# Mutating a minibinder against a clostridial maltose O-acetyltransferase

A tryptophan stands out on a helix near the N-terminus of this target, maltose O-acetyltransferase from Clostridia, surrounded by leucines and flanked by lysines. The starting design was a 79-residue minibinder modelled against that stretch. All structures and effects below are a model's predictions, plausible but never checked by measurement.

Target sequence: MKLKKLKILMNLWILTLLGKHTKKADVIKKANLFKSYGGGYWHPCWIPTQPELISIGNNVTIAADVRFYEHDMVRLMFDNDPNYIGPYIKYYTGPITIEDNVVIGARAIILYNVTIGKNALVAAGSVVTKDVPPYAIVGGNPARVIGNTKDLLKKRMEYSGVNTDHFCFEDNYKE

Starting binder: MEKPDGVTPDDLVDFYRRGARASPEGAIQMSLEIYDEFADPEDADVRALQVEAFEELAASDNEKERRVGKELLRRVAER

This is the structural model for those sequences.
Amino acid sequence: MKLKKLKILMNLWILTLLGKHTKKADVIKKANLFKSYGGGYWHPCWIPTQPELISIGNNVTIAADVRFYEHDMVRLMFDNDPNYIGPYIKYYTGPITIEDNVVIGARAIILYNVTIGKNALVAAGSVVTKDVPPYAIVGGNPARVIGNTKDLLKKRMEYSGVNTDHFCFEDNYKE
Amino acid sequence: MEKPDGVTPDDLVDFYRRGARASPEGAIQMSLEIYDEFADPEDADVRALQVEAFEELAASDNEKERRVGKELLRRVAER
Repeated sequence: MKLKKLKILMNLWILTLLGKHTKKADVIKKANLFKSYGGGYWHPCWIPTQPELISIGNNVTIAADVRFYEHDMVRLMFDNDPNYIGPYIKYYTGPITIEDNVVIGARAIILYNVTIGKNALVAAGSVVTKDVPPYAIVGGNPARVIGNTKDLLKKRMEYSGVNTDHFCFEDNYKE
Repeated sequence: MEKPDGVTPDDLVDFYRRGARASPEGAIQMSLEIYDEFADPEDADVRALQVEAFEELAASDNEKERRVGKELLRRVAER
């Protein structure tokens, strides 16, 4: 794992210098470090400490400086306190799941025990501490639902000059 | 070590320098594997950037870095 991780980091750094962020996602997918990874867009120049706890679906966009925290260091609060005489407390870890067609905005932080449902949008700079429903838009610290991506599609169609008088989200998708 | 936000050309060269000092033979093998992964003509810019880093190693005052850089330049010239 250590040498494989170093090789991947070197690949990511080279591609970052050249702005090839889709190719970075291909490198990560080929490396098979995550519990699962469907590919998409990977702007960061690093990988998480324990990628085996992280599942990422298809067509997921990970923007600049997004961070995954699948563990915490709270055990040290007890272990390093000379007044603590209680039982051993192990490090806490928890999975992170990002479903298909999610966009995670720049500088977002995703904590453990979180599932981000399909077609969701995590606004830039958000701190996600709880599950995100499918199609939800979340923002803030801690992140809260602030909208939905179905409504966002309508607004972006209007911005693009498309008539939305009879808008039906499902009409824009196969099946 | 993870790099928080961005990577500069100096960061890339430093990555190669640390590898060369830690394990010259390991650094050569890993660097060639990465180089070979970008054999498609569309990746010529990726290979050129790697060669620039190898040239920096080959010019190093450090004997291990210099040895690794010179060997990498020799090996990629054969490719």

Mutations always refer to the binder, and each variant was built on the running best.

## 1. L12Y and F15M

In the binder's first helix, Leu12 touched target Ile14 and Leu17, while Phe15 sat against target Leu6, Leu9, Met10 and Trp13. The model said the pair left the interface about as strong as before, so the starting design stayed.

Both replacements kept those partners, and Tyr12 also reached target Met10. This greasy patch apparently accepts more than one hydrophobic shape.

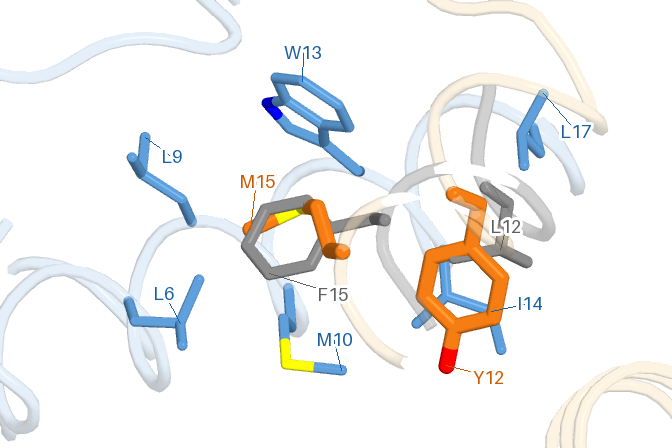
F15M and L12Y beside target Met10, Trp13 and Ile14, with old side chains gray, new ones orange and target residues blue. Each close-up shows one of several predicted models, with close polar atoms joined by dashes; the text follows the consensus of the predictions, so the two can differ.

## 2. K3R, V7P, I34L and V46F

In the binder's opening loop, Lys3 touched target Trp13 and Cys45, and Val7 touched those plus Thr16 and Leu17. Binder Ile34 (second helix) met target Lys7, Met10 and Asn11, and binder Val46 (third helix) met target Leu18 and Lys20. The variant was predicted to bind far more loosely than the running best.

The model could not place it reliably. Proline may have distorted the loop, or phenylalanine crowded the interface, but neither was tested alone.

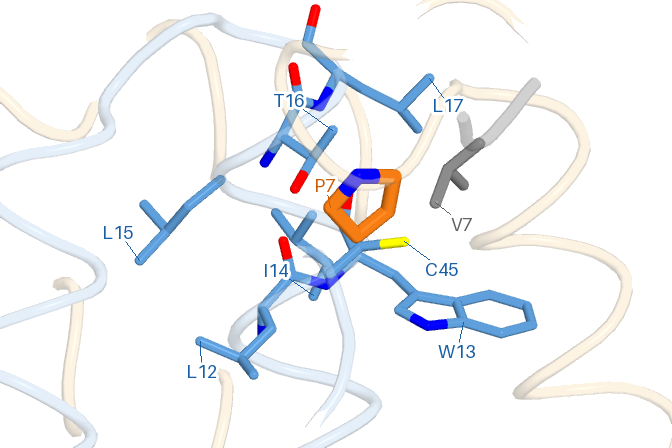
V7P near target Trp13, Thr16, Leu17 and Cys45, with the variant laid onto the earlier design's pose.

## 3. E2D, K3F, D5E and I34V

Binder Glu2 touched target Trp46, and binder Asp5 lay close to the like-charged target Asp65. Binder Lys3 and Ile34 had the contacts just described. Together, the mutations were a predicted loss for binding.

No dependable pose emerged. Valine offers less surface for packing at position 34, though the loop changes could equally have been responsible.

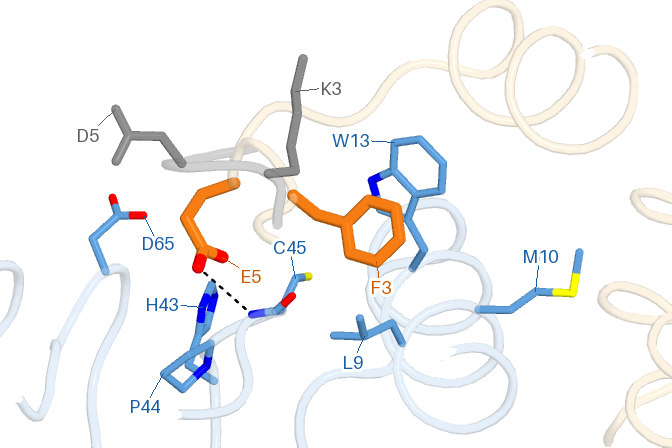
D5E and K3F with target Trp13, His43, Cys45 and Asp65.

## 4. E37R and D45W

Binder Glu37, in the second helix, formed a salt bridge with target Lys7 and a hydrogen bond to Asn11. Binder Asp45, in the third, paired with target Lys20. Per the model, this variant probably impaired recognition of the target.

Its placement was uncertain. Removing both acids, and offering arginine to a lysine, plausibly spoiled the charge match.

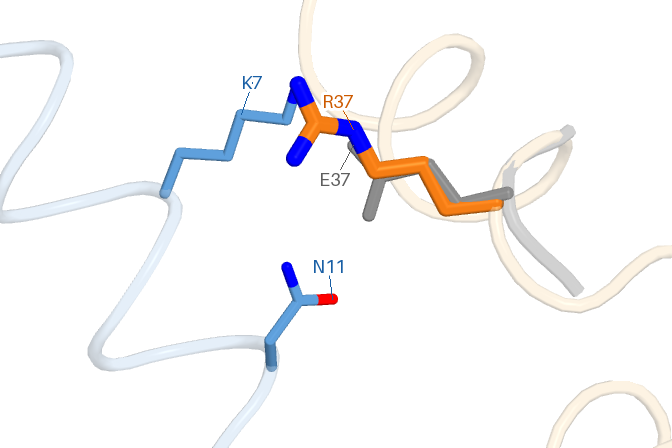
E37R near target Lys7 and Asn11, with the variant laid onto the earlier design's pose.

## 5. Y16L, I34Y, E37Y and D43Y

Binder Tyr16 rested on target Met10, and Asp43, in a binder loop, paired with target Lys23. Binder Ile34 and Glu37 both faced target Lys7 and Asn11. The model flagged a possible large affinity loss.

It found no trustworthy arrangement. Tyrosines on successive helical turns may have been too bulky, and Glu37's charge was gone too.

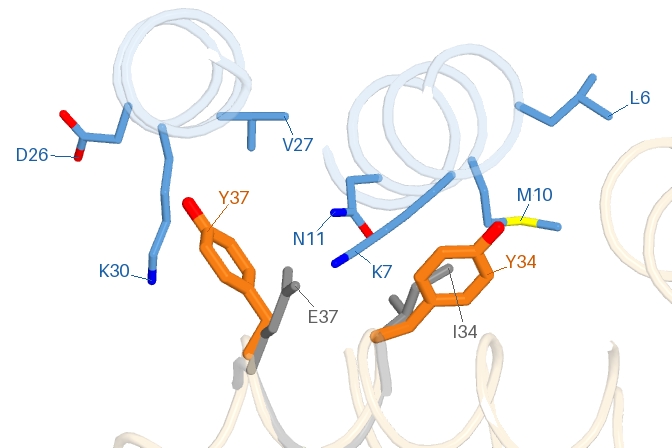
I34Y and E37Y with target Lys7, Met10 and Asn11.

## 6. D14E and A27Q

Neither binder Asp14, in the first helix, nor Ala27, in the second, touched the target consistently. The prediction was a far better binder, and this became the running best.

Glu14 still had no steady partner, and Gln27 only grazed target Met10. Glutamate generally suits helices better than aspartate, which may have helped, but the contacts do not explain so large a gain.

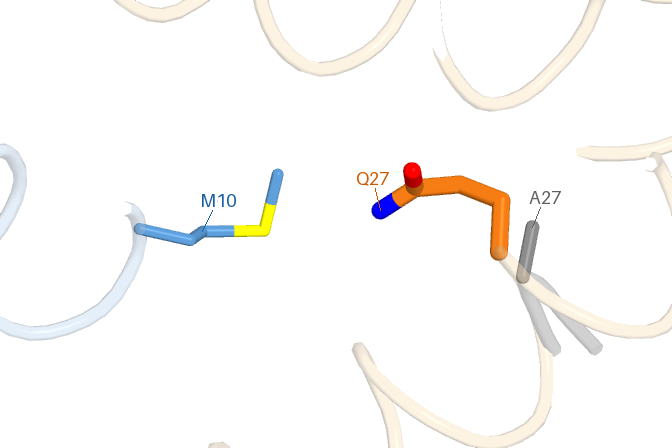
A27Q beside target Met10.

## 7. D5M, T8M, M30L and F38L

In the new running best, binder Asp5 hydrogen-bonded to the backbone of target Cys45 and Asp65, and binder Thr8 brushed target Leu17. Met30, in the binder's second helix, covered target Leu3, Leu6 and Lys7, while Phe38, just beyond that helix, touched target Leu15. The model said these mutations greatly weakened the interface.

Met5 lay against target Trp13 and Cys45 without the hydrogen bonds, and Leu30 kept only target Lys7. Met8 changed little, while Leu38 added target Asn11 and Ile14. Binder Val7 also slipped off target Thr16 and Cys45. The losses presumably outweighed the new contacts.

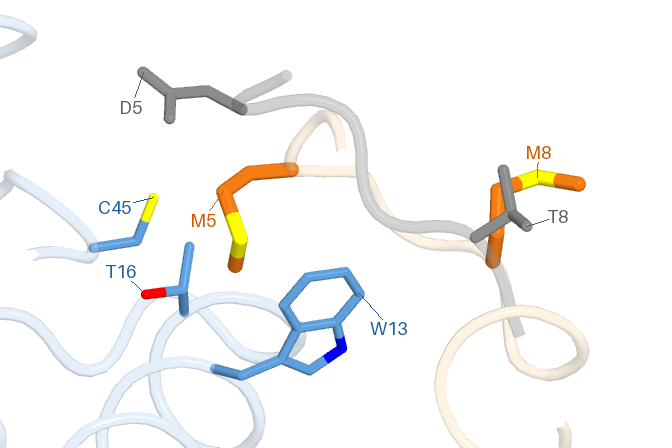
D5M and T8M near target Trp13, Thr16 and Cys45, with the old binder laid onto the new pose.

## 8. D11G and D43T

Asp11, in the binder's first helix, lay against target Trp13, and binder Asp43 paired with target Lys23. This variant was computed to be a far looser binder than the running best.

No convincing pose was found. Glycine removes the side chain beside the tryptophan and tends to destabilize helices, making it a reasonable but unproven suspect.

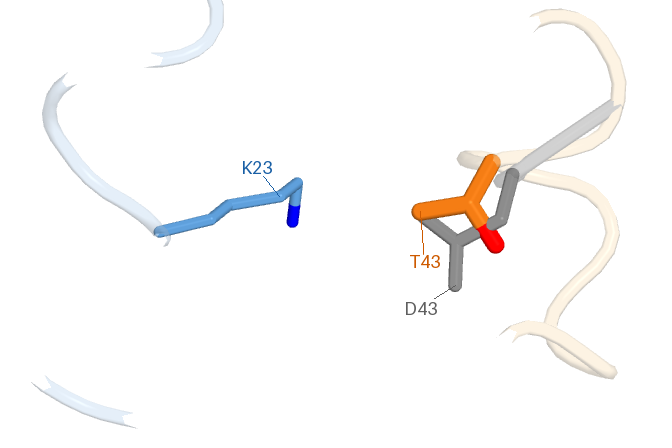
D43T beside target Lys23.

## 9. E37A and L49E

Binder Glu37 engaged target Lys7 and Asn11, while Leu49, in the binder's third helix, nestled against target Ile14, Leu17 and Leu18. The pair was a large predicted loss for binding.

The complex could not be modelled confidently. Alanine cannot form a salt bridge, and burying glutamate among hydrocarbon side chains is costly, so either could have contributed.

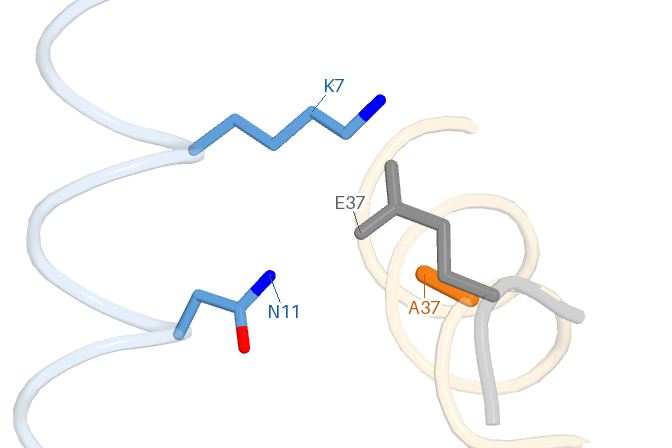
E37A near target Lys7 and Asn11, with the variant laid onto the earlier design's pose.

## 10. E2Q and Q27M

Binder Glu2 no longer had a steady partner, and binder Gln27 only skimmed target Met10. Per the model, the mutations probably left recognition intact, and the running best stayed.

Gln2 remained unengaged. Met27 made fuller contact with target Met10, while binder Phe15 lost target Leu9. Extra hydrophobic contact here brought no evident net benefit.

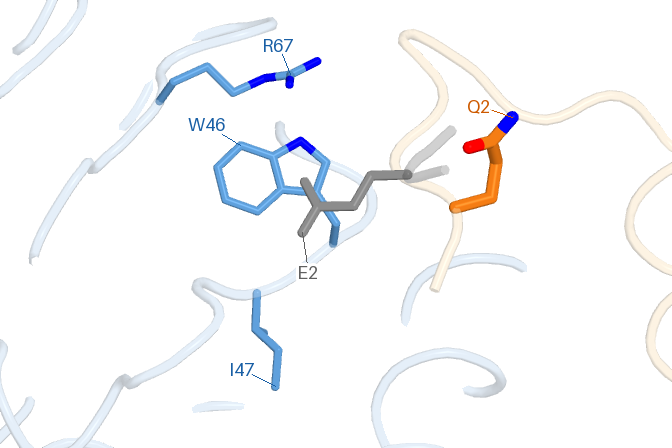
E2Q with target Trp46, Ile47 and Arg67.

## 11. F38R and Q50L

Binder Phe38 touched target Leu15, and Gln50, in the binder's third helix, touched target Ile14. The prediction flagged a possible steep drop in affinity.

Both contacts survived, and Arg38 added a hydrogen bond to target Asn11. However, binder Asp5, Val7 and Phe15 lost contact with target Asp65, Thr16 and Leu9, respectively. Added positive charge may suit this lysine-bearing helix poorly, but the contacts give no clear explanation.

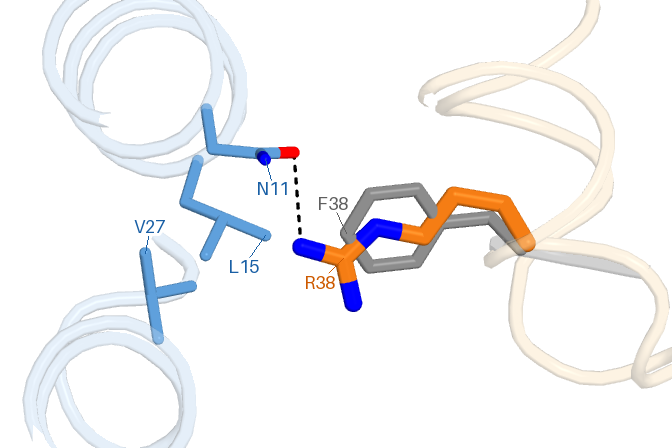
F38R with target Asn11, Leu15 and Val27.

## 12. E2D, F15L, M30I and F38H

Binder Glu2 was unengaged, and Phe15 filled the patch beside target Trp13. Binder Met30 covered target Leu3, Leu6 and Lys7, and binder Phe38 touched target Leu15. The model predicted a better binder, and all four mutations were carried forward.

Asp2 stayed free, and Leu15 kept the phenylalanine's partners. Ile30 retained its own and added target Met10, which binder Gln27 also now met more fully. His38 traded target Leu15 for a hydrogen bond to Asn11. Closer packing around Met10 may have helped, though no mutation was isolated. Arg38 had also bonded to Asn11, so that bond alone guarantees nothing.

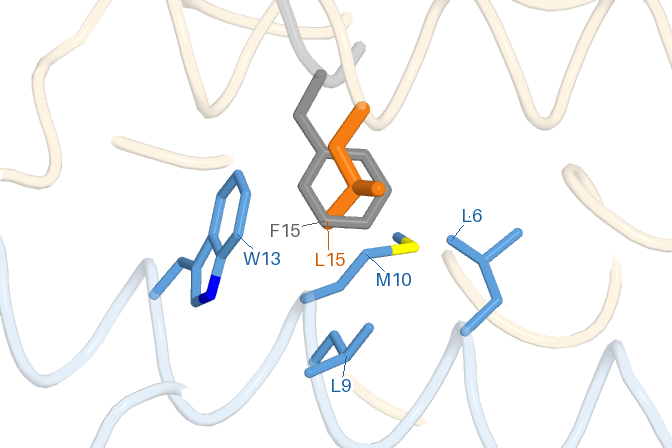
F15L against target Leu6, Leu9, Met10 and Trp13.

## 13. I34L and D43Y

Binder Ile34 touched target Lys7, Met10 and Asn11, and binder Asp43 paired with target Lys23. The model said the interface remained about as strong, so the running best was unchanged.

Leu34 kept target Met10 and Asn11 but lost Lys7, and Tyr43 merely brushed target Lys23. That salt bridge seems dispensable, perhaps because binder Glu42 also paired with the lysine. This suggests that other mutations drove the losses in variants 2, 5 and 8.

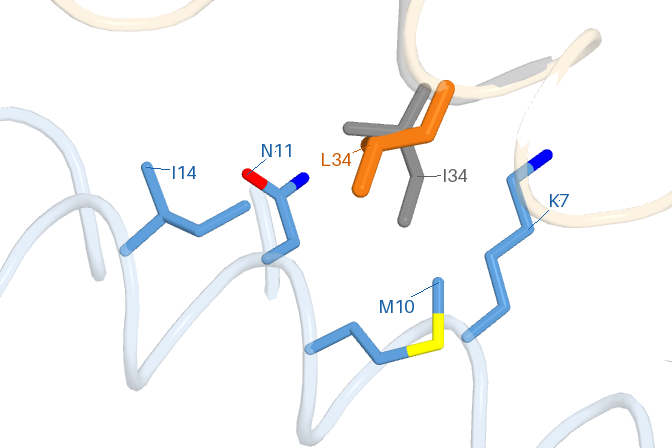
I34L with target Lys7, Met10, Asn11 and Ile14.

## 14. V7W and G26E

Binder Val7 fitted among target Trp13, Thr16, Leu17 and Cys45, while Gly26, in the binder's second helix, grazed target Leu3. The resulting design was predicted to bind far more loosely than the running best.

The pose shifted. Glu26 pressed against target Leu3, and Trp7 kept only target Trp13 and Leu17. Binder Pro9 and Asp11 lost target Leu17 and Trp13, respectively. Tryptophan was probably too large for the niche, although Glu26 may also have pushed the binder aside.

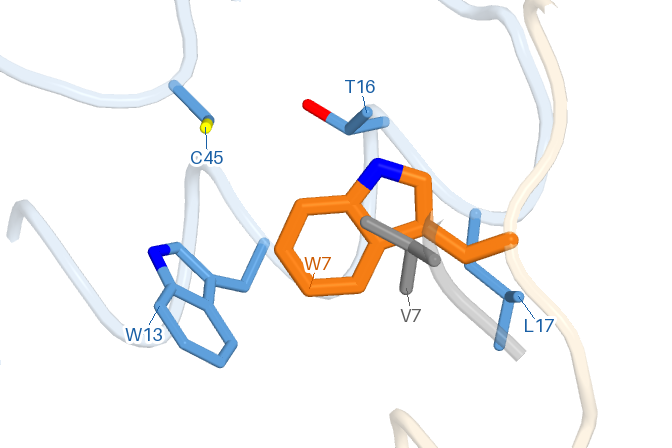
V7W near target Trp13, Thr16, Leu17 and Cys45, with the old binder laid onto the new pose.

## 15. K3P, V7D, I34E and L49P

Binder Lys3 now touched target Leu17, while binder Val7, Ile34 and Leu49 held their largely hydrophobic contacts along the target helix. The combination was a large predicted loss for binding.

The model could not settle on a pose. Acids at hydrophobic contacts and a proline inside a helix are all likely liabilities.

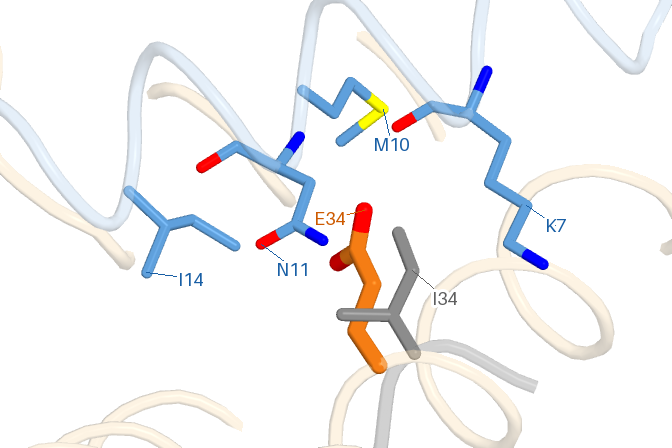
I34E with target Lys7, Met10, Asn11 and Ile14.

## What this target wants from a binder

The overall best was variant 12, carrying E2D, D14E, F15L, A27Q, M30I and F38H. It had a confidently modelled interface and was predicted to bind far better than the start.

Final binder: MDKPDGVTPDDLVELYRRGARASPEGQIQISLEIYDEHADPEDADVRALQVEAFEELAASDNEKERRVGKELLRRVAER

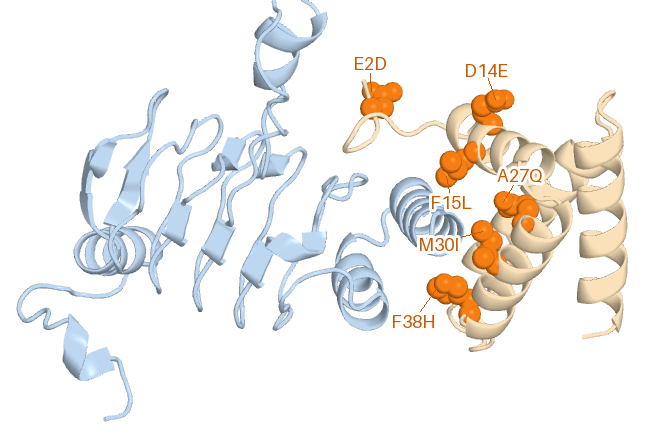
The final complex, with the target pale blue, the binder pale orange and side chains that differ from the start as orange spheres.

The predictions favor hydrophobic cover for the target helix from Leu3 to Leu18, especially Met10, Trp13, Ile14 and Leu17. Binder positions 7, 12, 15, 30, 34, 46 and 49 supplied it, mostly with valine, leucine or isoleucine. Positions 12, 15 and 34 tolerated other hydrophobic residues, whereas every variant replacing Val7 or Leu49 fared far worse, always alongside other mutations.

Around that core, they favor acids facing target lysines: binder Glu33 and Glu37 at Lys7, Asp45 at Lys20, and Glu42 at Lys23, where Asp43 looked optional. Binder His38 offered a polar partner for target Asn11. Glu14 and Gln27 are worth keeping together, although their predicted benefit remains unexplained.

They argue against charges in the hydrophobic core, bulk at position 7, removing Glu37, and putting glycine or proline into the contacting helices.